The target is a DUF2147 domain-containing protein from Pseudovibrio.

Target sequence: MAAATAVCLLSPSLSASQIEGSWLTGDGAIVQIRPCSDGLCGKLVDFPPPAGEVKEKITDRYNEDKSKRNRKVLGINVLWNMAPVDDTTWAGMVYDPKRGLSAKATLELQKNGKLTLTGCKKVVVDICMSEDWVRSASR

Starting minibinder sequence: GRRYSMPVKSDDPEFDLYVFEEFAKLLKKLVEKGKTEDEILEYIKEFAKKMVEEAKKRGIKVLNPN

Backbone model:
Amino acid sequence: MAAATAVCLLSPSLSASQIEGSWLTGDGAIVQIRPCSDGLCGKLVDFPPPAGEVKEKITDRYNEDKSKRNRKVLGINVLWNMAPVDDTTWAGMVYDPKRGLSAKATLELQKNGKLTLTGCKKVVVDICMSEDWVRSASR
Amino acid sequence: GRRYSMPVKSDDPEFDLYVFEEFAKLLKKLVEKGKTEDEILEYIKEFAKKMVEEAKKRGIKVLNPN
């Protein structure tokens, strides 16, 4: 009986699988969370453009790094280095292209299936903002 | 460390950045003066009221994320 063969594999397992997939943000964007070289990354794959603009042509024009201002925002990583800190929480970095700001981030998977993003920037104390993301049916 | 939520969110990214910078200045001053947590929270309430009034003067919509 070859029970061992049946199990190999797919292991991605536990914690990474919990939050992989597509999420609808508070601003109406879709972020795809997937493994990347240093933990989990989130790619911006959809968003509602400003009136009169074409989504695929919107550039990263508010980025503090001038050399990045001509790249399209569609397809950039807006989350990176997300590493587990416990069974339901990941910590890493987030970028908001509408404001050109990066922050330290946590993602916490709630019992109701929502994913709470909190972004914090340190001055003398941390100043934080939070929003809930909802799993999206899109792929 | 000690942390405080942004007290105002709007539909205007430039205004949100202005609020962040003003909030950071306020918190730095209060921490340097040794204000207590309760005192800081009271100043934050007044700051939030001022930022809502400023948004109104500028025609900016305040969002209520809570």

Every structure and binding outcome here is predicted by computation; none has been measured.

The first mutant changes the binder's tyrosine 4 to phenylalanine and phenylalanine 20 to lysine. Tyr4, in the first strand, rests on the target's Val125 and makes backbone hydrogen bonds with Asp126 and Cys128, while Phe20, in the first helix, lies against the target's Lys121 and Ile127. The change is predicted to hurt binding badly compared with the starting design, our incumbent. The binder docks differently, with Phe4 on the target's Met129 and Lys20 making no lasting contact. A charge probably suits Phe20's greasy site poorly, though the two effects cannot be separated.

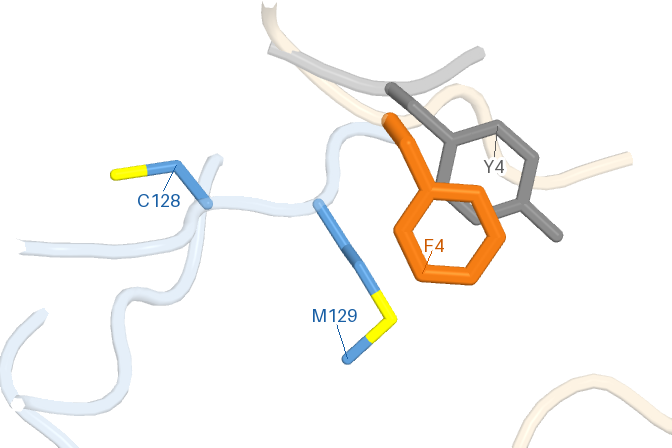
Tyrosine 4 to phenylalanine near the target's Cys128 and Met129, with the old binder laid onto the new pose (old side chain gray, new orange, target residues blue). Each close-up shows one of several predicted models, with close polar atoms joined by dashes; only those that persist from model to model count as bonds in the text.

At the same strand and helix contacts, the next mutant takes tyrosine 4 to isoleucine and phenylalanine 20 to glutamine. The result is predicted to be a far looser binder than the incumbent. No reliable docked arrangement emerges, so there are no new contacts to interpret. Losing both aromatic rings plausibly removes too much nonpolar surface.

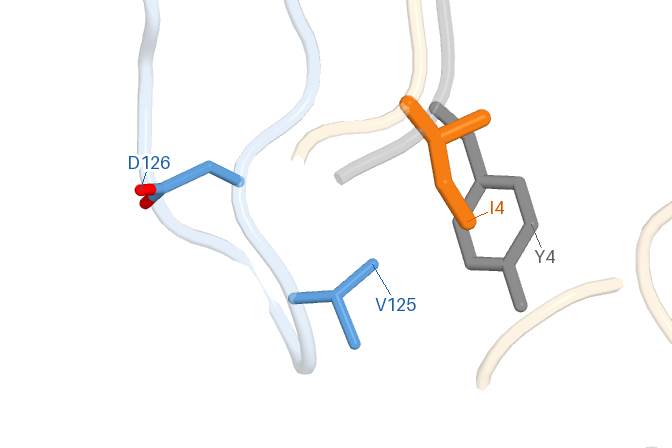
Tyrosine 4 to isoleucine, with the target's Val125 and Asp126.

Now tyrosine 4 goes to tryptophan and valine 31 to leucine. The old side chains touch the target's Val125 and Val124, respectively. This variant is expected to leave the binder much less able to bind. Trp4 keeps the tyrosine's contacts and Leu31 reaches both valines, but the binder's Leu27 loses Val125. The larger side chains may crowd a patch that already fits closely.

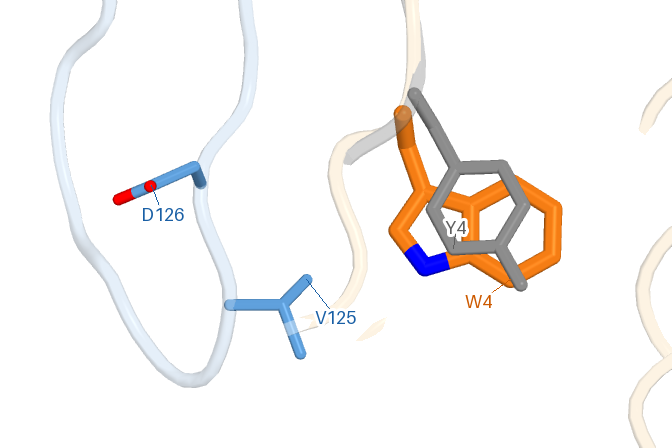
Tyrosine 4 to tryptophan, with the target's Val125 and Asp126.

The next substitutions are arginine 3 to lysine and aspartate 16 to asparagine. Arg3 lies across the target's Asp126 and Cys128, and Asp16 leans on the target's Arg99 and forms a salt bridge with it. By prediction, the pair likely diminishes binding sharply. Lys3 keeps the same neighbors, whereas Asn16 has no stable contact. Letting go of Arg99 is the visible suspect, although the lysine could contribute.

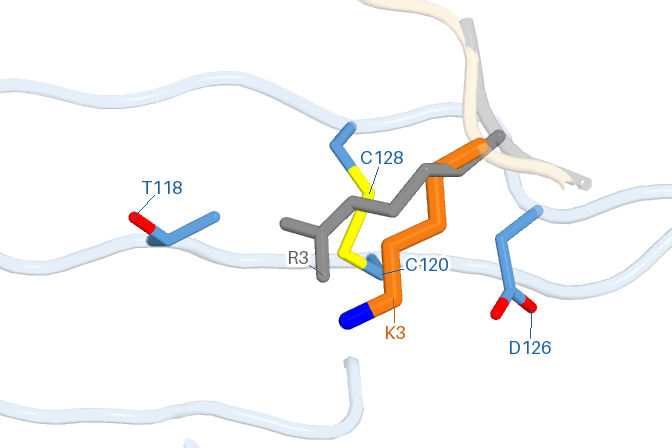
Arginine 3 to lysine, with the target's Thr118, Cys120, Asp126 and Cys128.

Another mutant combines proline 13 to glycine with phenylalanine 20 to methionine. Pro13 grazes the target's Lys98 and Arg99, and Phe20 covers Lys121 and Ile127. The change hurts predicted binding. Gly13 only brushes Arg99, and Met20 trades the ring's partners for the target's Leu101. A flexible nonpolar chain may be an incomplete replacement for a flat ring, and glycine may also loosen the helix.

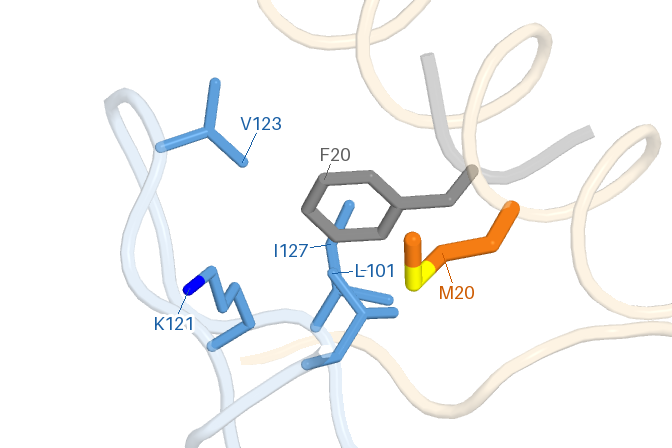
Phenylalanine 20 to methionine, with the target's Leu101, Lys121, Val123 and Ile127.

Next comes aspartate 16 to tyrosine, alone, at the salt bridge to the target's Arg99. In the model, this binder is about as tight as the incumbent, which stays. Tyr16 lies against the target's Arg99, Leu101 and Met129. Elsewhere, the binder's Lys28 gains the target's Val123, and its Asp11 comes close to the like-charged target Asp27. The ring's packing seems to make up for the lost charge pair, so the salt bridge itself appears replaceable.

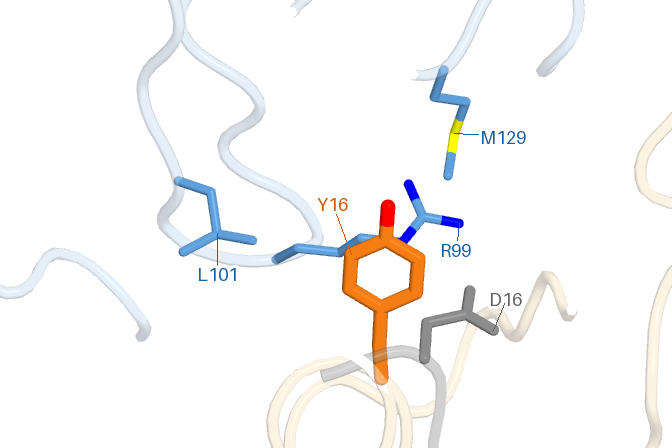
Aspartate 16 to tyrosine, with the target's Arg99, Leu101 and Met129.

The following mutant changes glutamate 21 to lysine, at a helix position with no persistent target contact. The variant is predicted to be better able to bind, and it becomes the incumbent. Lys21 makes no persistent contact either, so the contacts do not explain the gain. Charge reversal might act through longer-range electrostatics or the helix's own stability.

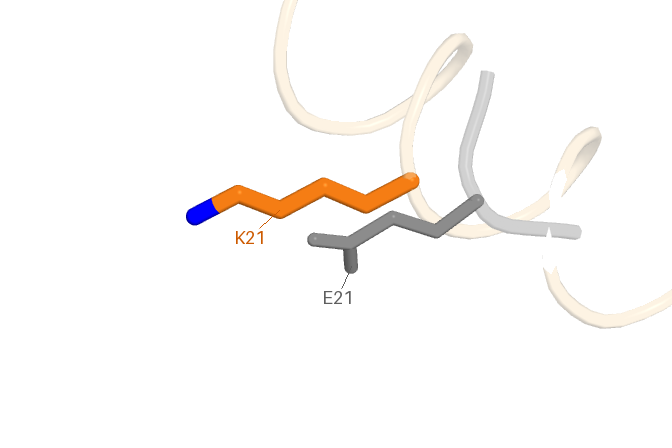
Glutamate 21 to lysine, with no target residue near enough to draw.

With Lys21 in place, glutamate 14 goes to glutamine and glutamate 32 to lysine. Glu14 skims the target's Tyr62, while Glu32 has no regular partner on the target. The modelling suggests that the pair enhances binding, and both substitutions are carried forward. Gln14 settles against Tyr62 and hydrogen-bonds to the backbone of the target's Lys98, while Lys32 stays out of contact. An amide can donate a hydrogen bond where a carboxylate cannot, which makes Gln14 an attractive explanation, but it is not tested alone.

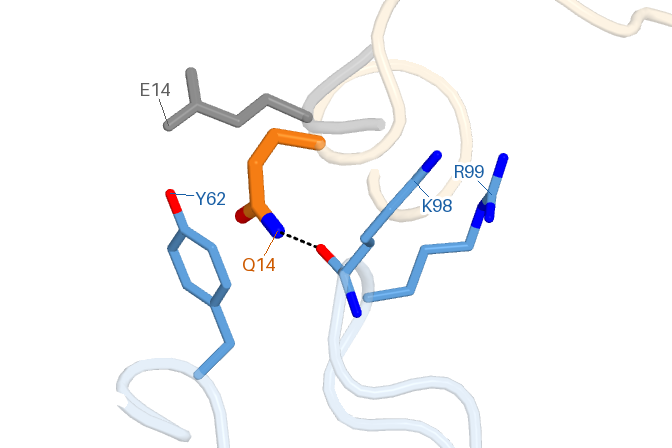
Glutamate 14 to glutamine, with the target's Tyr62, Lys98 and Arg99.

The next substitution is lysine 9 to isoleucine, in the second strand. Lys9 meets the target's Met129 and Glu131 in the starting design but holds no steady contact in the incumbent. The change is roughly neutral for predicted binding and is not kept. Ile9 does touch Met129, but this patch may be too peripheral for extra nonpolar contact to matter.

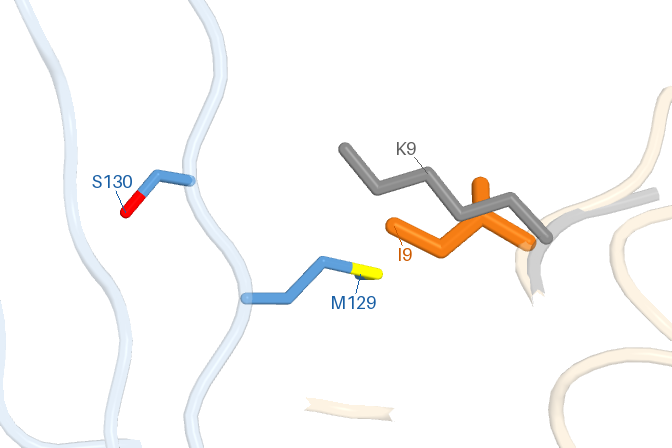
Lysine 9 to isoleucine, with the target's Met129 and Ser130.

Along the helix, a mutant pairs alanine 24 to phenylalanine with leucine 27 to serine. Ala24 sits against the target's Val123, and Leu27 spans Val125 and Ile127. The computed result is a far looser binder than the incumbent, with no dependable docking. The ring may not fit where a methyl group did, and a small polar serine would leave the target's nonpolar side chains poorly covered.

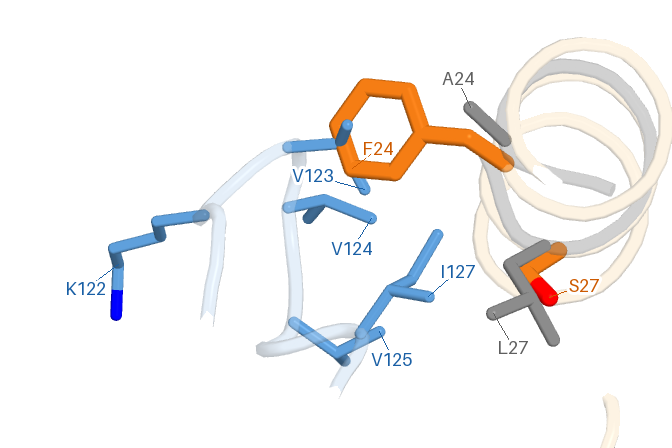
Leucine 27 to serine and alanine 24 to phenylalanine, laid onto the earlier design's pose, with the target's Lys122, Val123, Val124, Val125 and Ile127.

Then arginine 2 goes to tyrosine and phenylalanine 23 to lysine. Arg2 rests on the target's Val125 and pairs backbone to backbone with Asp126, while Phe23 covers Ile127. This variant is expected to be much less able to bind. Tyr2 and Lys23 only graze those partners, although the binder's Phe20 picks up the target's Leu101. The strand pairing appears to fray, and lysine is probably a poor cover for isoleucine.

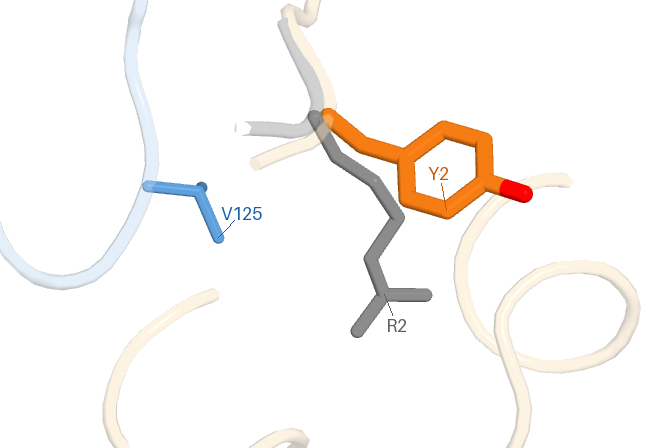
Arginine 2 to tyrosine, with the target's Val125.

The next mutant carries only leucine 27 to alanine, at the side chain bridging the target's Val125 and Ile127. According to the prediction, it likely diminishes binding greatly. Ala27 touches Val124 instead, and other contacts rearrange. The binder's Phe20 gains Val123 and its Glu37 gains Val125, while Lys28 loses Val124 and Arg3 loses the salt bridge to Asp126 that it makes in the incumbent. This single substitution isolates Leu27, whose bulk apparently keeps the helix seated.

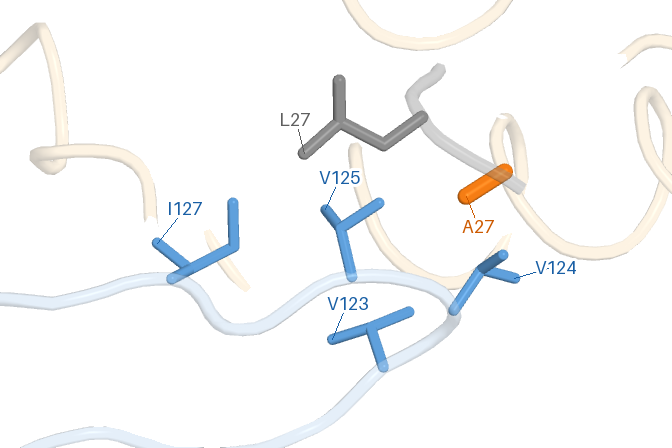
Leucine 27 to alanine, with the target's Val123, Val124, Val125 and Ile127.

On either side of the first strand, arginine 2 becomes glutamine and methionine 6 becomes phenylalanine. Arg2 contacts the target's Val125 and Asp126; Met6 lies on Ile127 and Met129 and makes a backbone hydrogen bond with Cys128. The change is predicted to be about neutral for binding, so the incumbent stands. Both new residues reproduce the old contacts. Backbone pairing needs no particular side chain in itself, and phenylalanine seems to supply the nonpolar surface that methionine did.

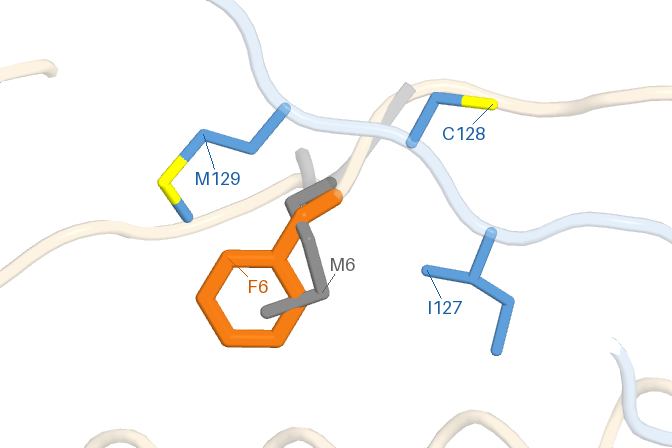
Methionine 6 to phenylalanine, with the target's Ile127, Cys128 and Met129.

Within that strand, the next mutant takes arginine 3 to glutamine and tyrosine 4 to leucine. Arg3 lies on the target's Cys128 and Asp126, forming a salt bridge with the latter, and Tyr4 touches Val125 while pairing with the target backbone. The modelled binder is far looser than the incumbent. Packing and pairing survive at both positions, but the salt bridge goes, and the binder's Leu27 and Lys28 lose Val125 and Val124, respectively. Leu27 also slips in the mutant containing Trp4, hinting that Tyr4 helps position the helix.

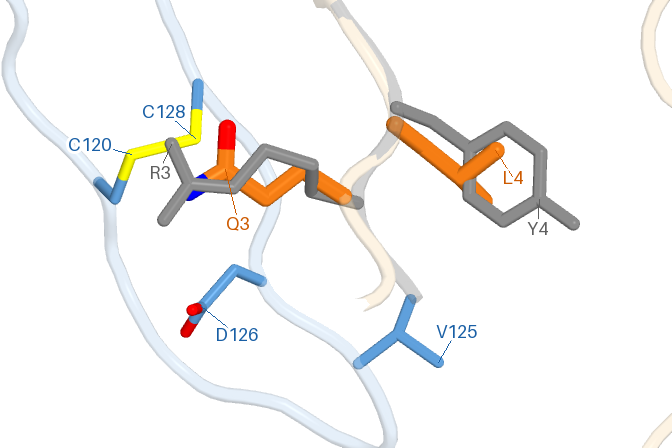
Tyrosine 4 to leucine and arginine 3 to glutamine, with the target's Cys120, Val125, Asp126 and Cys128.

Now leucine 17 goes to serine and proline 65 to valine. Leu17 touches the target's Leu101, while Pro65, in the third strand, has no lasting target contact. The variant is predicted to be better able to bind, and both substitutions enter the incumbent. Ser17 hydrogen-bonds to the backbone of the target's Arg99, the binder's Phe20 extends onto Leu101, and Lys9 regains its salt bridge with Glu131. Serine may add a polar anchor while leaving room for the ring. Val65 makes no stable contact but could help through the fold.

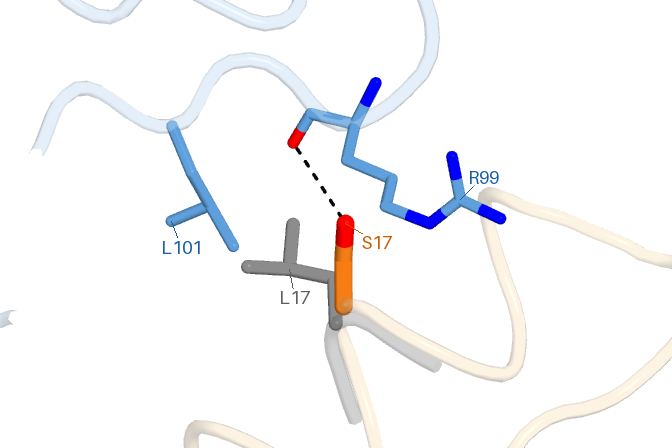
Leucine 17 to serine, with the target's Arg99 and Leu101.

Another mutant combines glutamine 14 to methionine with phenylalanine 23 to arginine. Gln14 engages the target's Tyr62 and the Lys98 backbone, and Phe23 rests on Ile127. The pair likely diminishes binding severely, going by the prediction, and no credible docking is found. Methionine cannot donate the amide's hydrogen bond, and arginine brings charge to a nonpolar contact, so either could be responsible.

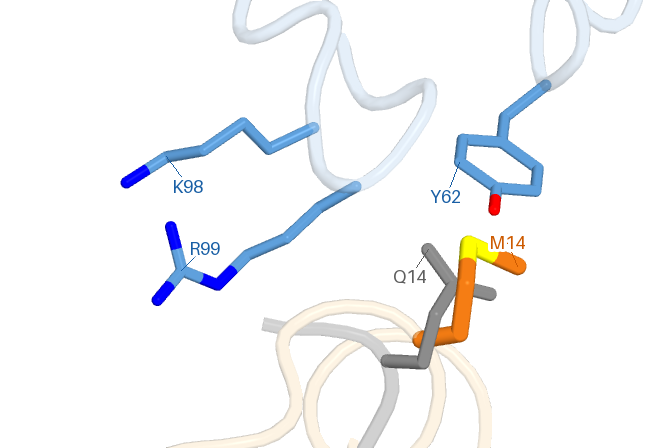
Glutamine 14 to methionine, with the target's Tyr62, Lys98 and Arg99.

The next substitutions are arginine 2 to methionine, beside the target's Val125 and Asp126, and phenylalanine 23 to histidine, over Ile127. The change hurts predicted binding greatly. Both new residues keep the old partners, so the contacts offer no explanation. Histidine's smaller, more polar ring may cover Ile127 less well, which would fit the losses in the mutants carrying lysine or arginine there.

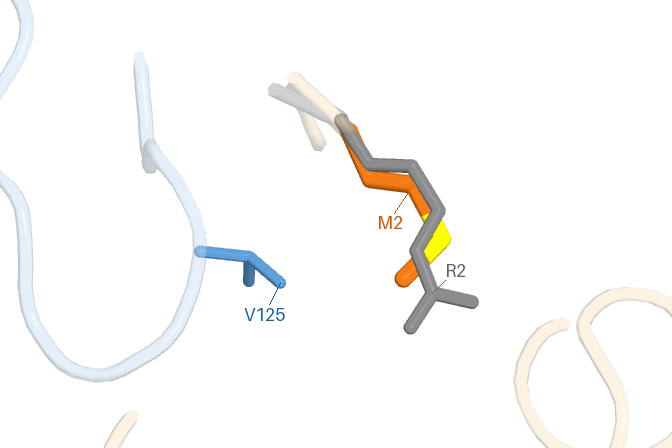
Arginine 2 to methionine, with the target's Val125.

In the helix again, phenylalanine 20 goes to lysine and alanine 24 to lysine. Phe20 now spans the target's Leu101, Lys121 and Ile127, and Ala24 abuts Val123. The result is computed to be a far looser binder than the incumbent. The binder shifts to a different pose in which neither lysine holds the target. As in the earlier Lys20 mutant, charge on this helix face seems incompatible with the original docking.

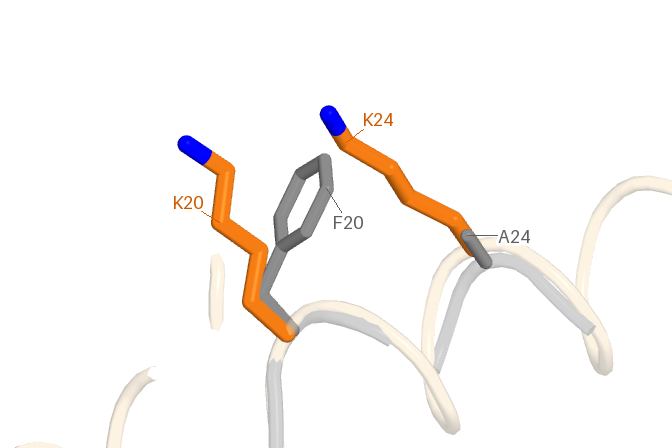
Phenylalanine 20 to lysine and alanine 24 to lysine, with the old binder laid onto the new pose and no target residue near enough to draw.

The best design overall is therefore the standing incumbent, which carries glutamate 14 to glutamine, leucine 17 to serine, glutamate 21 to lysine, glutamate 32 to lysine and proline 65 to valine. It is predicted to bind far better than the starting design, and its interface is modelled with confidence.

Final sequence: GRRYSMPVKSDDPQFDSYVFKEFAKLLKKLVKKGKTEDEILEYIKEFAKKMVEEAKKRGIKVLNVN

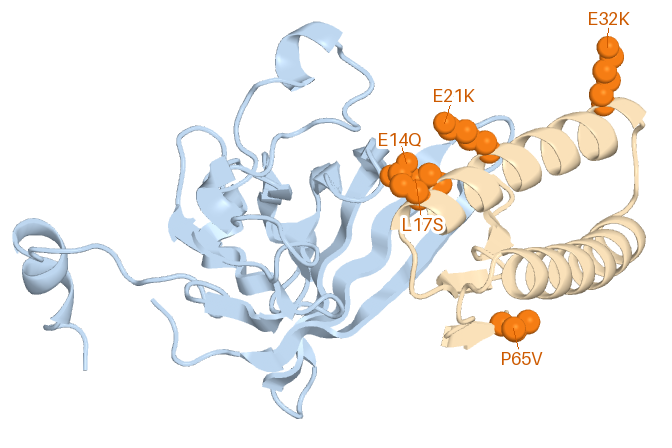
The final complex, with the target pale blue, the binder pale orange and the side chains that differ from the start as orange spheres.

For this target, the predictions favor a binder that pairs its backbone with Asp126 and Cys128 and covers the nonpolar stretch from Val123 to Ile127. On the binder's strand, they favor keeping Arg3 and Tyr4, although neither is changed alone, with a sizeable nonpolar residue at position 6. Glutamine at position 2 and phenylalanine at position 6 are tolerated together. On the helix, they favor phenylalanine at positions 20 and 23, a small side chain at 24, leucine at 27 and valine at 31, with the most direct evidence for Leu27.

Around the target's Lys98 and Arg99, the predictions favor hydrogen bonds to the backbone, as supplied by the binder's Gln14 and Ser17, and a residue at position 16 that engages Arg99 through either charge or aromatic packing. Lysine is preferred to glutamate at position 21, for reasons the contacts do not reveal. The things to avoid, by these predictions, are polar or charged side chains at binder positions 20, 23, 24 and 27, shrinking Leu27, and probably extra bulk against the target's valines.